The target is the head-tail joining protein from Halomonas.

Target sequence: MSFSDLSDRLDEAVMEHLADTQSGTYTPATGDPVTLPVIVERDVERTVGGYQGTVVERRTELSVLLADLPDAKRGETITVGSDTWVLETPLANDGRWITWKVKPERP

Starting binder: QLPVFRFKKNKSRVDILRNEDMLILEFGGLRLELRKGEPPVYFEMKKVSEKDKIDFEKVVKSVLR

In silico complex, binder last:
């Protein structure tokens, strides 16, 4: 089998067996909602800024497979249980997983 | 230098490192290495809980099925 097939198997296995995956409903600006597995991490602390000082930002991060959600845009929402998260900024993209900084739809 | 996807599970970190020739999964003290043209290797780098071993082995079995 190809190495790309192994990579797909790994990502699927991680999502199924290792991540604390939840079901999310993505609501695009146009078109129908889509259900997909998501990983939500609340209260993640990240060091931001850099050259003169550091600031610790506490944020919520939401990760999905790009194969499940290739076209998500800033301002669109993903609902997980009773929480609706607004996609704010892409934080990381390794070509298979994308991680978004998200904020609650209503504070 | 490698692209990394990471998240936390319980008190451990999960990391996936990949390029065109290499795919590495780490979960706490457990590591799976897949390199092009080489047999798969997985091992325990440091002591881990039995639950973490079980969860990791489900991944390994699914990948290498």

All structures here, and the verdicts on binding drawn from them, were computed rather than measured.

Step 1 mutated the binder's Arg6 to Gln and Lys8 to Arg, and predicted affinity went up. Position 6, on the first strand, only grazed target Glu41 either way. Arg8 kept lysine's backbone hydrogen bond to Glu41, adding a salt bridge with it and a hydrogen bond to the target's Arg42 backbone. Arginine's broad charged group probably helped, though it was not tested alone. This design became the running best.

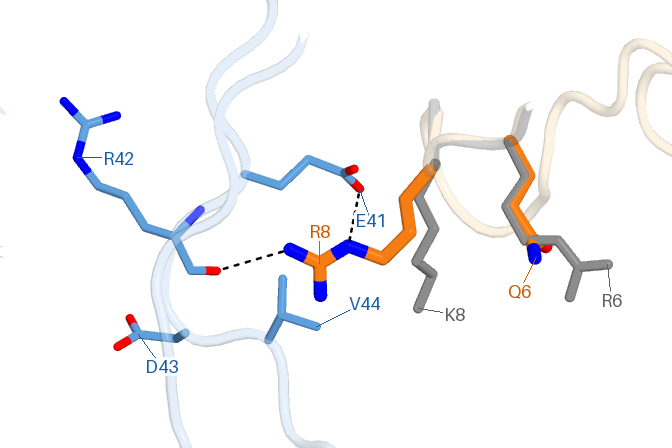
Lys8 to Arg and Arg6 to Gln near target Glu41 and Arg42, with old side chains gray, new ones orange and target residues blue. Dashes in these pictures mark polar contacts in a single prediction; a bond that most other predictions lack is treated as absent in the text.

Step 2 changed Arg8 to Lys and Val63 to Ile, which the model suggested hindered recognition of the target. Lys8 gave up arginine's added bonds, and Ile63, in the binder's helix, kept target Leu10 but lost Leu6. Either loss could have mattered, and neither mutation was kept.

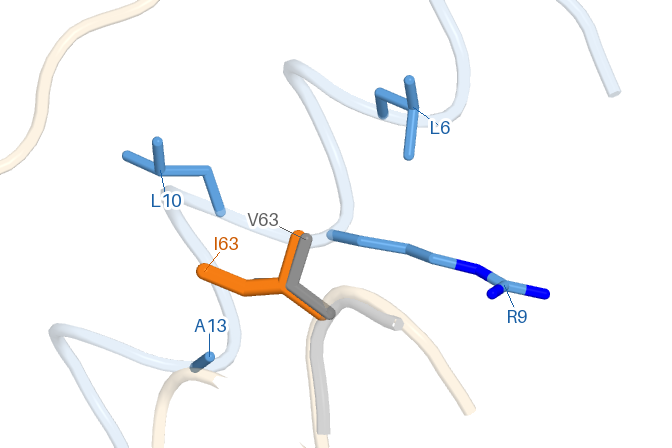
Val63 to Ile near target Leu6, Arg9 and Leu10.

Under step 3, Asp55 to Phe and Ser62 to Gln, predicted affinity held steady. Helix position 55 remained at the fringe. Gln62 reached target Ala13 and hydrogen-bonded to His17, while binder Arg8 lost its bond to target Arg42. The running best stood.

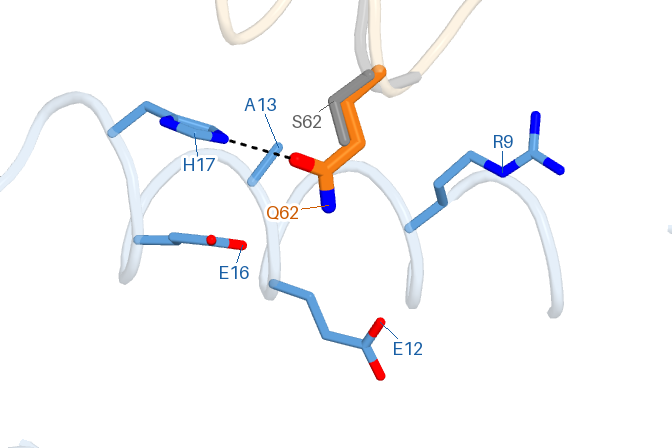
Ser62 to Gln near target Ala13 and His17.

In the step 4 variant, Asp21 to Asn, Leu23 to Met and Ser62 to Asp, the modelled hold was essentially unchanged. Loop position 21 stayed peripheral. Flexible Met23, on the third strand, added target Leu6 to its neighbours Phe3, Ser7 and Leu10. Asp62 bonded to target His17 but approached the like-charged Glu16. None was kept.

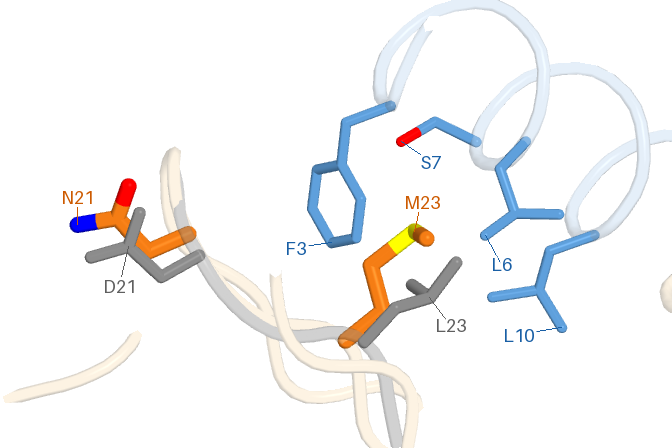
Leu23 to Met and Asp21 to Asn near target Phe3, Leu6, Ser7 and Leu10.

Step 5 combined Phe7 to Asn, Arg8 to Lys and Val63 to Gln, and predicted affinity fell sharply. Phe7 had rested against the target's hydrophobic Val14, Ala19 and Ile39, whereas small, polar Asn7 found no lasting partner. The binder moved, and its Lys8 and Lys9 lost their contacts, although Gln63 hydrogen-bonded to target Arg9. Losing the ring plausibly unseated the first strand, but no variant isolated it. The design was discarded.

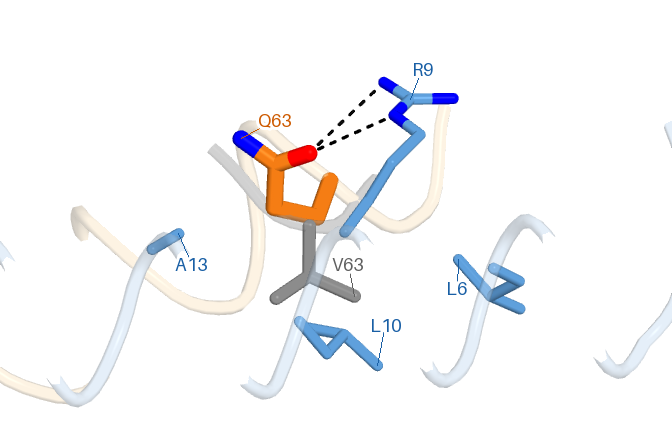
Val63 to Gln near target Arg9, Leu10 and Ala13.

Step 6, Asn19 to Glu and Lys58 to Asn, was modelled as hindering recognition and was dropped. Position 19 still skimmed target Phe3, and helix position 58 still met His17, so these contacts explained little. Elsewhere, contacts with target Phe3, Ser7 and Ile39 were among those lost or gained.

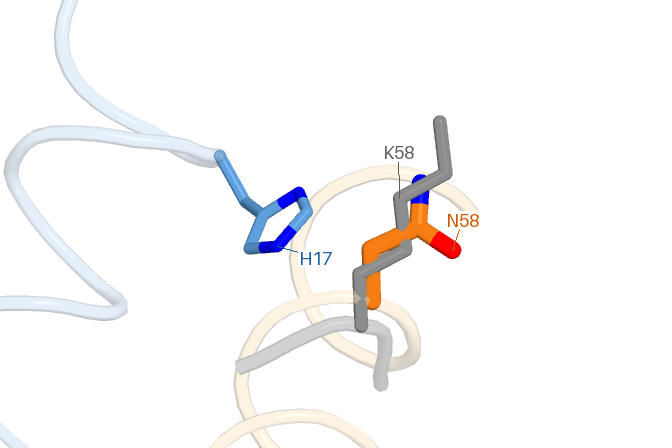
Lys58 to Asn beside target His17.

Under step 7, Val63 to Ile and Arg65 to Gln, predicted affinity went down. Ile63 kept target Leu6 and Leu10 but lost the backbone hydrogen bond to Arg9. Gln65, at the binder's tip, removed a like-charge pairing with target Arg9, but also most contact with it. Ile63 had now accompanied a decline twice, though never alone. The running best stayed.

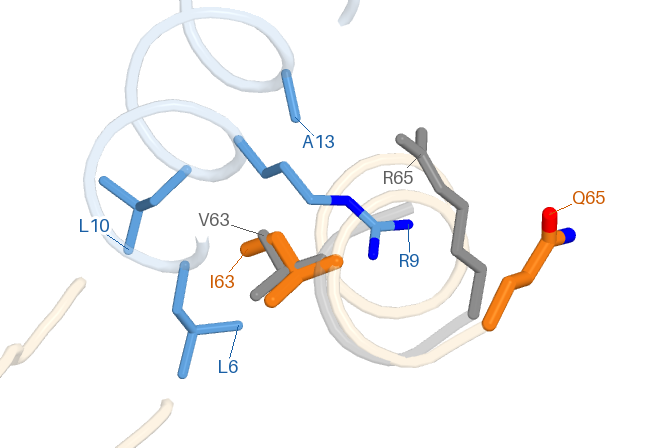
Val63 to Ile and Arg65 to Gln near target Leu6, Arg9 and Leu10.

In the step 8 variant, Phe5 to Leu and Arg65 to Phe, the predicted hold was weaker. Leu5 retained target Trp97 but no longer reached Ser63, and Phe65 hardly met target Arg9. Binder Arg8 also lost its salt bridge, suggesting a disturbed first strand. Both mutations were set aside.

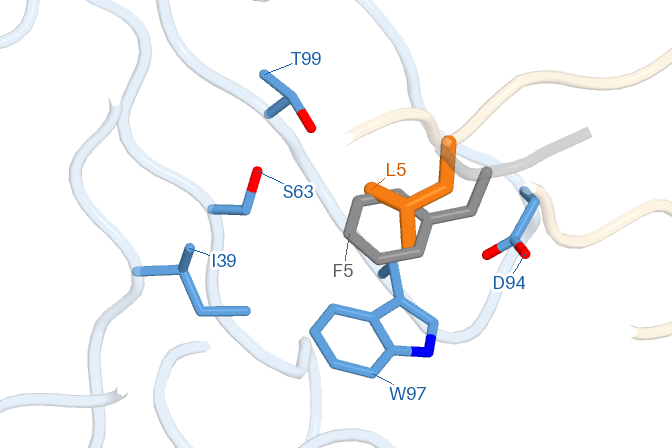
Phe5 to Leu near target Ser63 and Trp97.

Step 9 made Pro3 to Asn, Val4 to Leu and Phe5 to Ile, and predicted affinity rose. Asn3 settled against target Asp94, and Leu4 brushed Ala92. Ile5 kept target Trp97 and exchanged Ser63 for Ala92 and Asp94. Binder Phe7 gained target Trp97 and binder Asn10 a backbone hydrogen bond to target Asp20, although the binder's Arg8 and Lys9 lost polar contacts. Beta-branched isoleucine suits strands and may have seated this one better, but the credit belonged to the group. This became the running best.

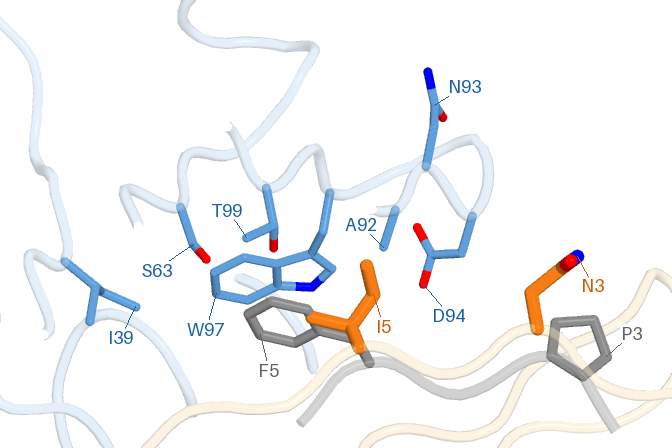
Phe5 to Ile and Pro3 to Asn near target Ala92, Asp94 and Trp97.

Step 10, Asn19 to Asp and Glu20 to Phe, left modelled recognition about the same. Both positions, where the second strand runs into a loop, remained marginal to target Phe3, so even a large ring found little to cover. Neither was kept.

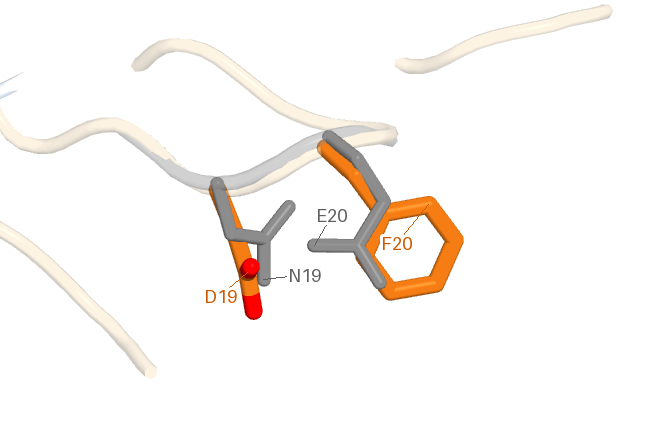
Asn19 to Asp and Glu20 to Phe, with no target residue close enough to draw.

Under step 11, Met22 to Leu and Ser62 to Asp, predicted affinity held steady. Position 22 only skirted target Phe3. Asp62 touched target Ala13 and bonded to His17, a bond that again brought no net benefit, perhaps because water competes for such edge sites. The running best remained.

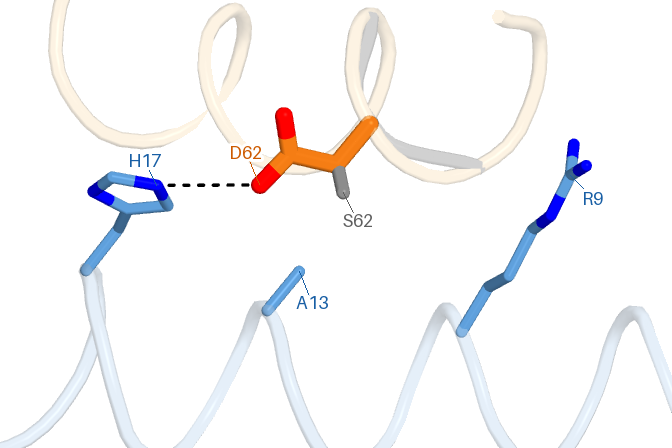
Ser62 to Asp near target Ala13 and His17.

In the step 12 variant, Asp21 to Asn, Lys36 to Glu and Val59 to Ala, the modelled hold barely changed. Position 21 stayed peripheral, and loop position 36 lay against target Phe3 with either charge. In the helix, the smaller Ala59 lost target Ala13 and Val14 but kept Leu18, while binder Ile16 picked up target Val14, possibly compensating. The variant was not adopted.

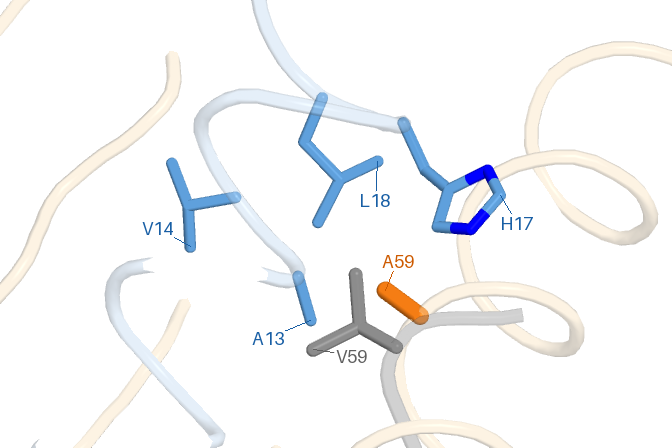
Val59 to Ala near target Ala13, Val14 and Leu18.

Step 13 mutated Arg8 to Lys and Leu23 to Val, and predicted affinity stayed level. Arg8 now merely leaned on target Glu41, which Lys8 matched while forming a salt bridge with Asp20. Any advantage of arginine thus seemed to depend on context. The shorter Val23 lost target Ser7 but retained Phe3 and Leu10. Neither was carried forward.

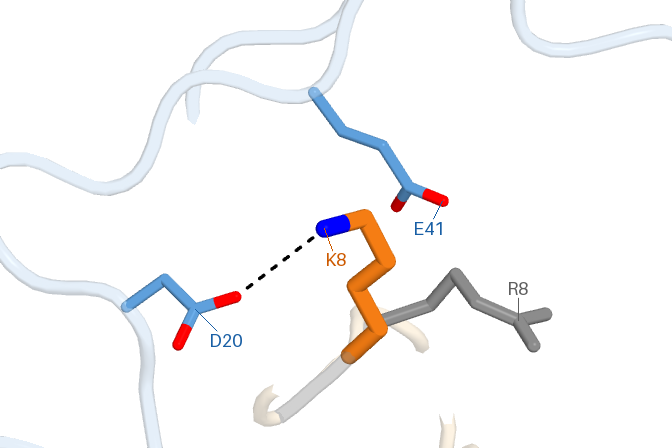
Arg8 to Lys near target Asp20 and Glu41.

Step 14, Phe27 to Met and Leu32 to Gly, had little effect on modelled recognition. Met27, on the third strand, still covered target Leu18, suggesting that a nonaromatic hydrophobe could serve. Gly32, on the fourth, gave up only a glancing contact with target Leu10. The running best stood.

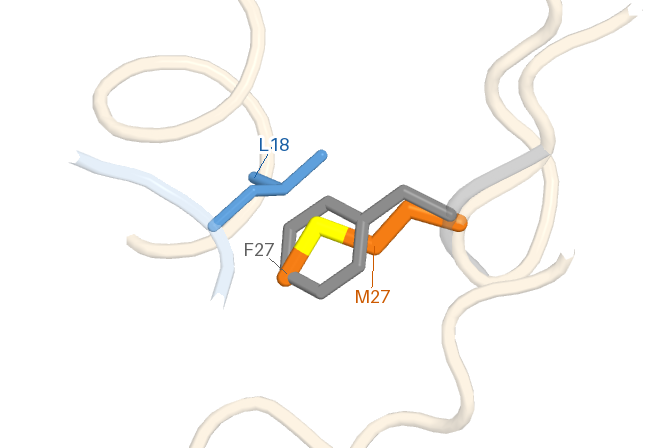
Phe27 to Met beside target Leu18.

Under step 15, Glu20 to Pro and Val63 to Leu, predicted affinity held steady. Pro20 stayed at the margin. Leu63 kept target Arg9 and Leu10 and reached Leu6, but lost the backbone hydrogen bond to Arg9, perhaps an even trade. Neither was kept.

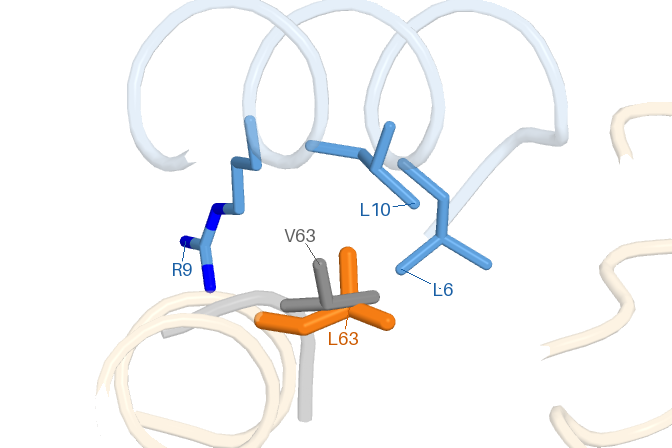
Val63 to Leu near target Leu6, Arg9 and Leu10.

In the step 16 variant, Ile5 to Phe, Arg8 to Lys and Val14 to Ile, the predicted hold was weaker. Each new side chain gained something on the target: Phe5 reached Ile98, position 8 made a backbone hydrogen bond to Glu41, and Ile14, on the second strand, added Ala19. However, binder Asn3 lost target Asp94, and the binder's Phe7 and Lys9 lost target Ala19. The extra bulk may have displaced its neighbours, though the cause was not isolated. The variant was dropped.

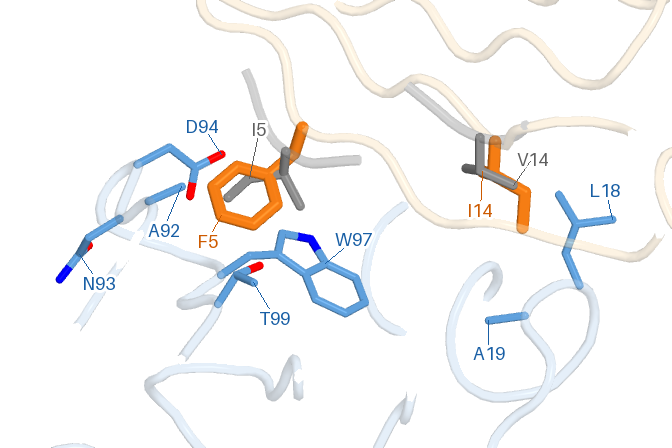
Ile5 to Phe and Val14 to Ile near target Leu18, Ala19, Asp94 and Trp97.

Step 17 changed Leu32 to Phe and Arg65 to Ser, and predicted affinity was flat. Phe32 made fuller contact with target Leu10. Ser65 preserved the hydrogen bond to target Arg9, which used the backbone and so did not need arginine. Neither was kept.

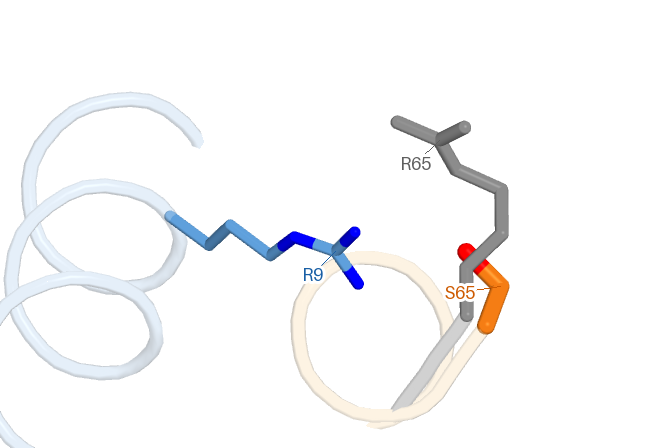
Arg65 to Ser beside target Arg9.

The overall best came from step 9 and was predicted to bind far better than the start. It carried Pro3 to Asn, Val4 to Leu, Phe5 to Ile, Arg6 to Gln and Lys8 to Arg.

Final binder: QLNLIQFRKNKSRVDILRNEDMLILEFGGLRLELRKGEPPVYFEMKKVSEKDKIDFEKVVKSVLR

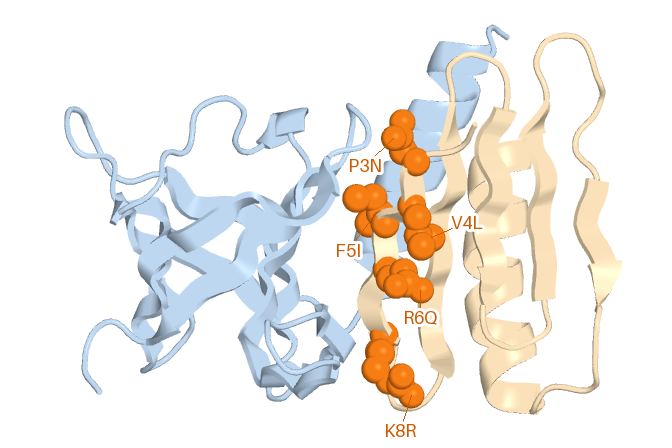
The final complex, with the target pale blue, the binder pale orange and side chains that differ from the start as orange spheres.

The predictions favored a closely fitted first strand, with Ile5 against target Ala92, Asp94 and Trp97, Phe7 against Val14, Ala19, Ile39 and Trp97, and a positive side chain at position 8 near Glu41. They also favored hydrophobic cover of the target's helical face and adjoining Leu18, supplied by binder positions 14, 23, 25, 27, 59 and 63, with some latitude in size. Binder Arg18 formed salt bridges with target Asp11 and Asp94, but was never varied.

The predictions argued most strongly against the combination that put polar residues at binder positions 7 and 63. Phe or Leu at 5 and Ile at 63 also looked less favorable, although every mutation was judged alongside others. Changes at binder positions 19 to 22, or a new hydrogen bond from position 62 to target His17, brought no predicted gain.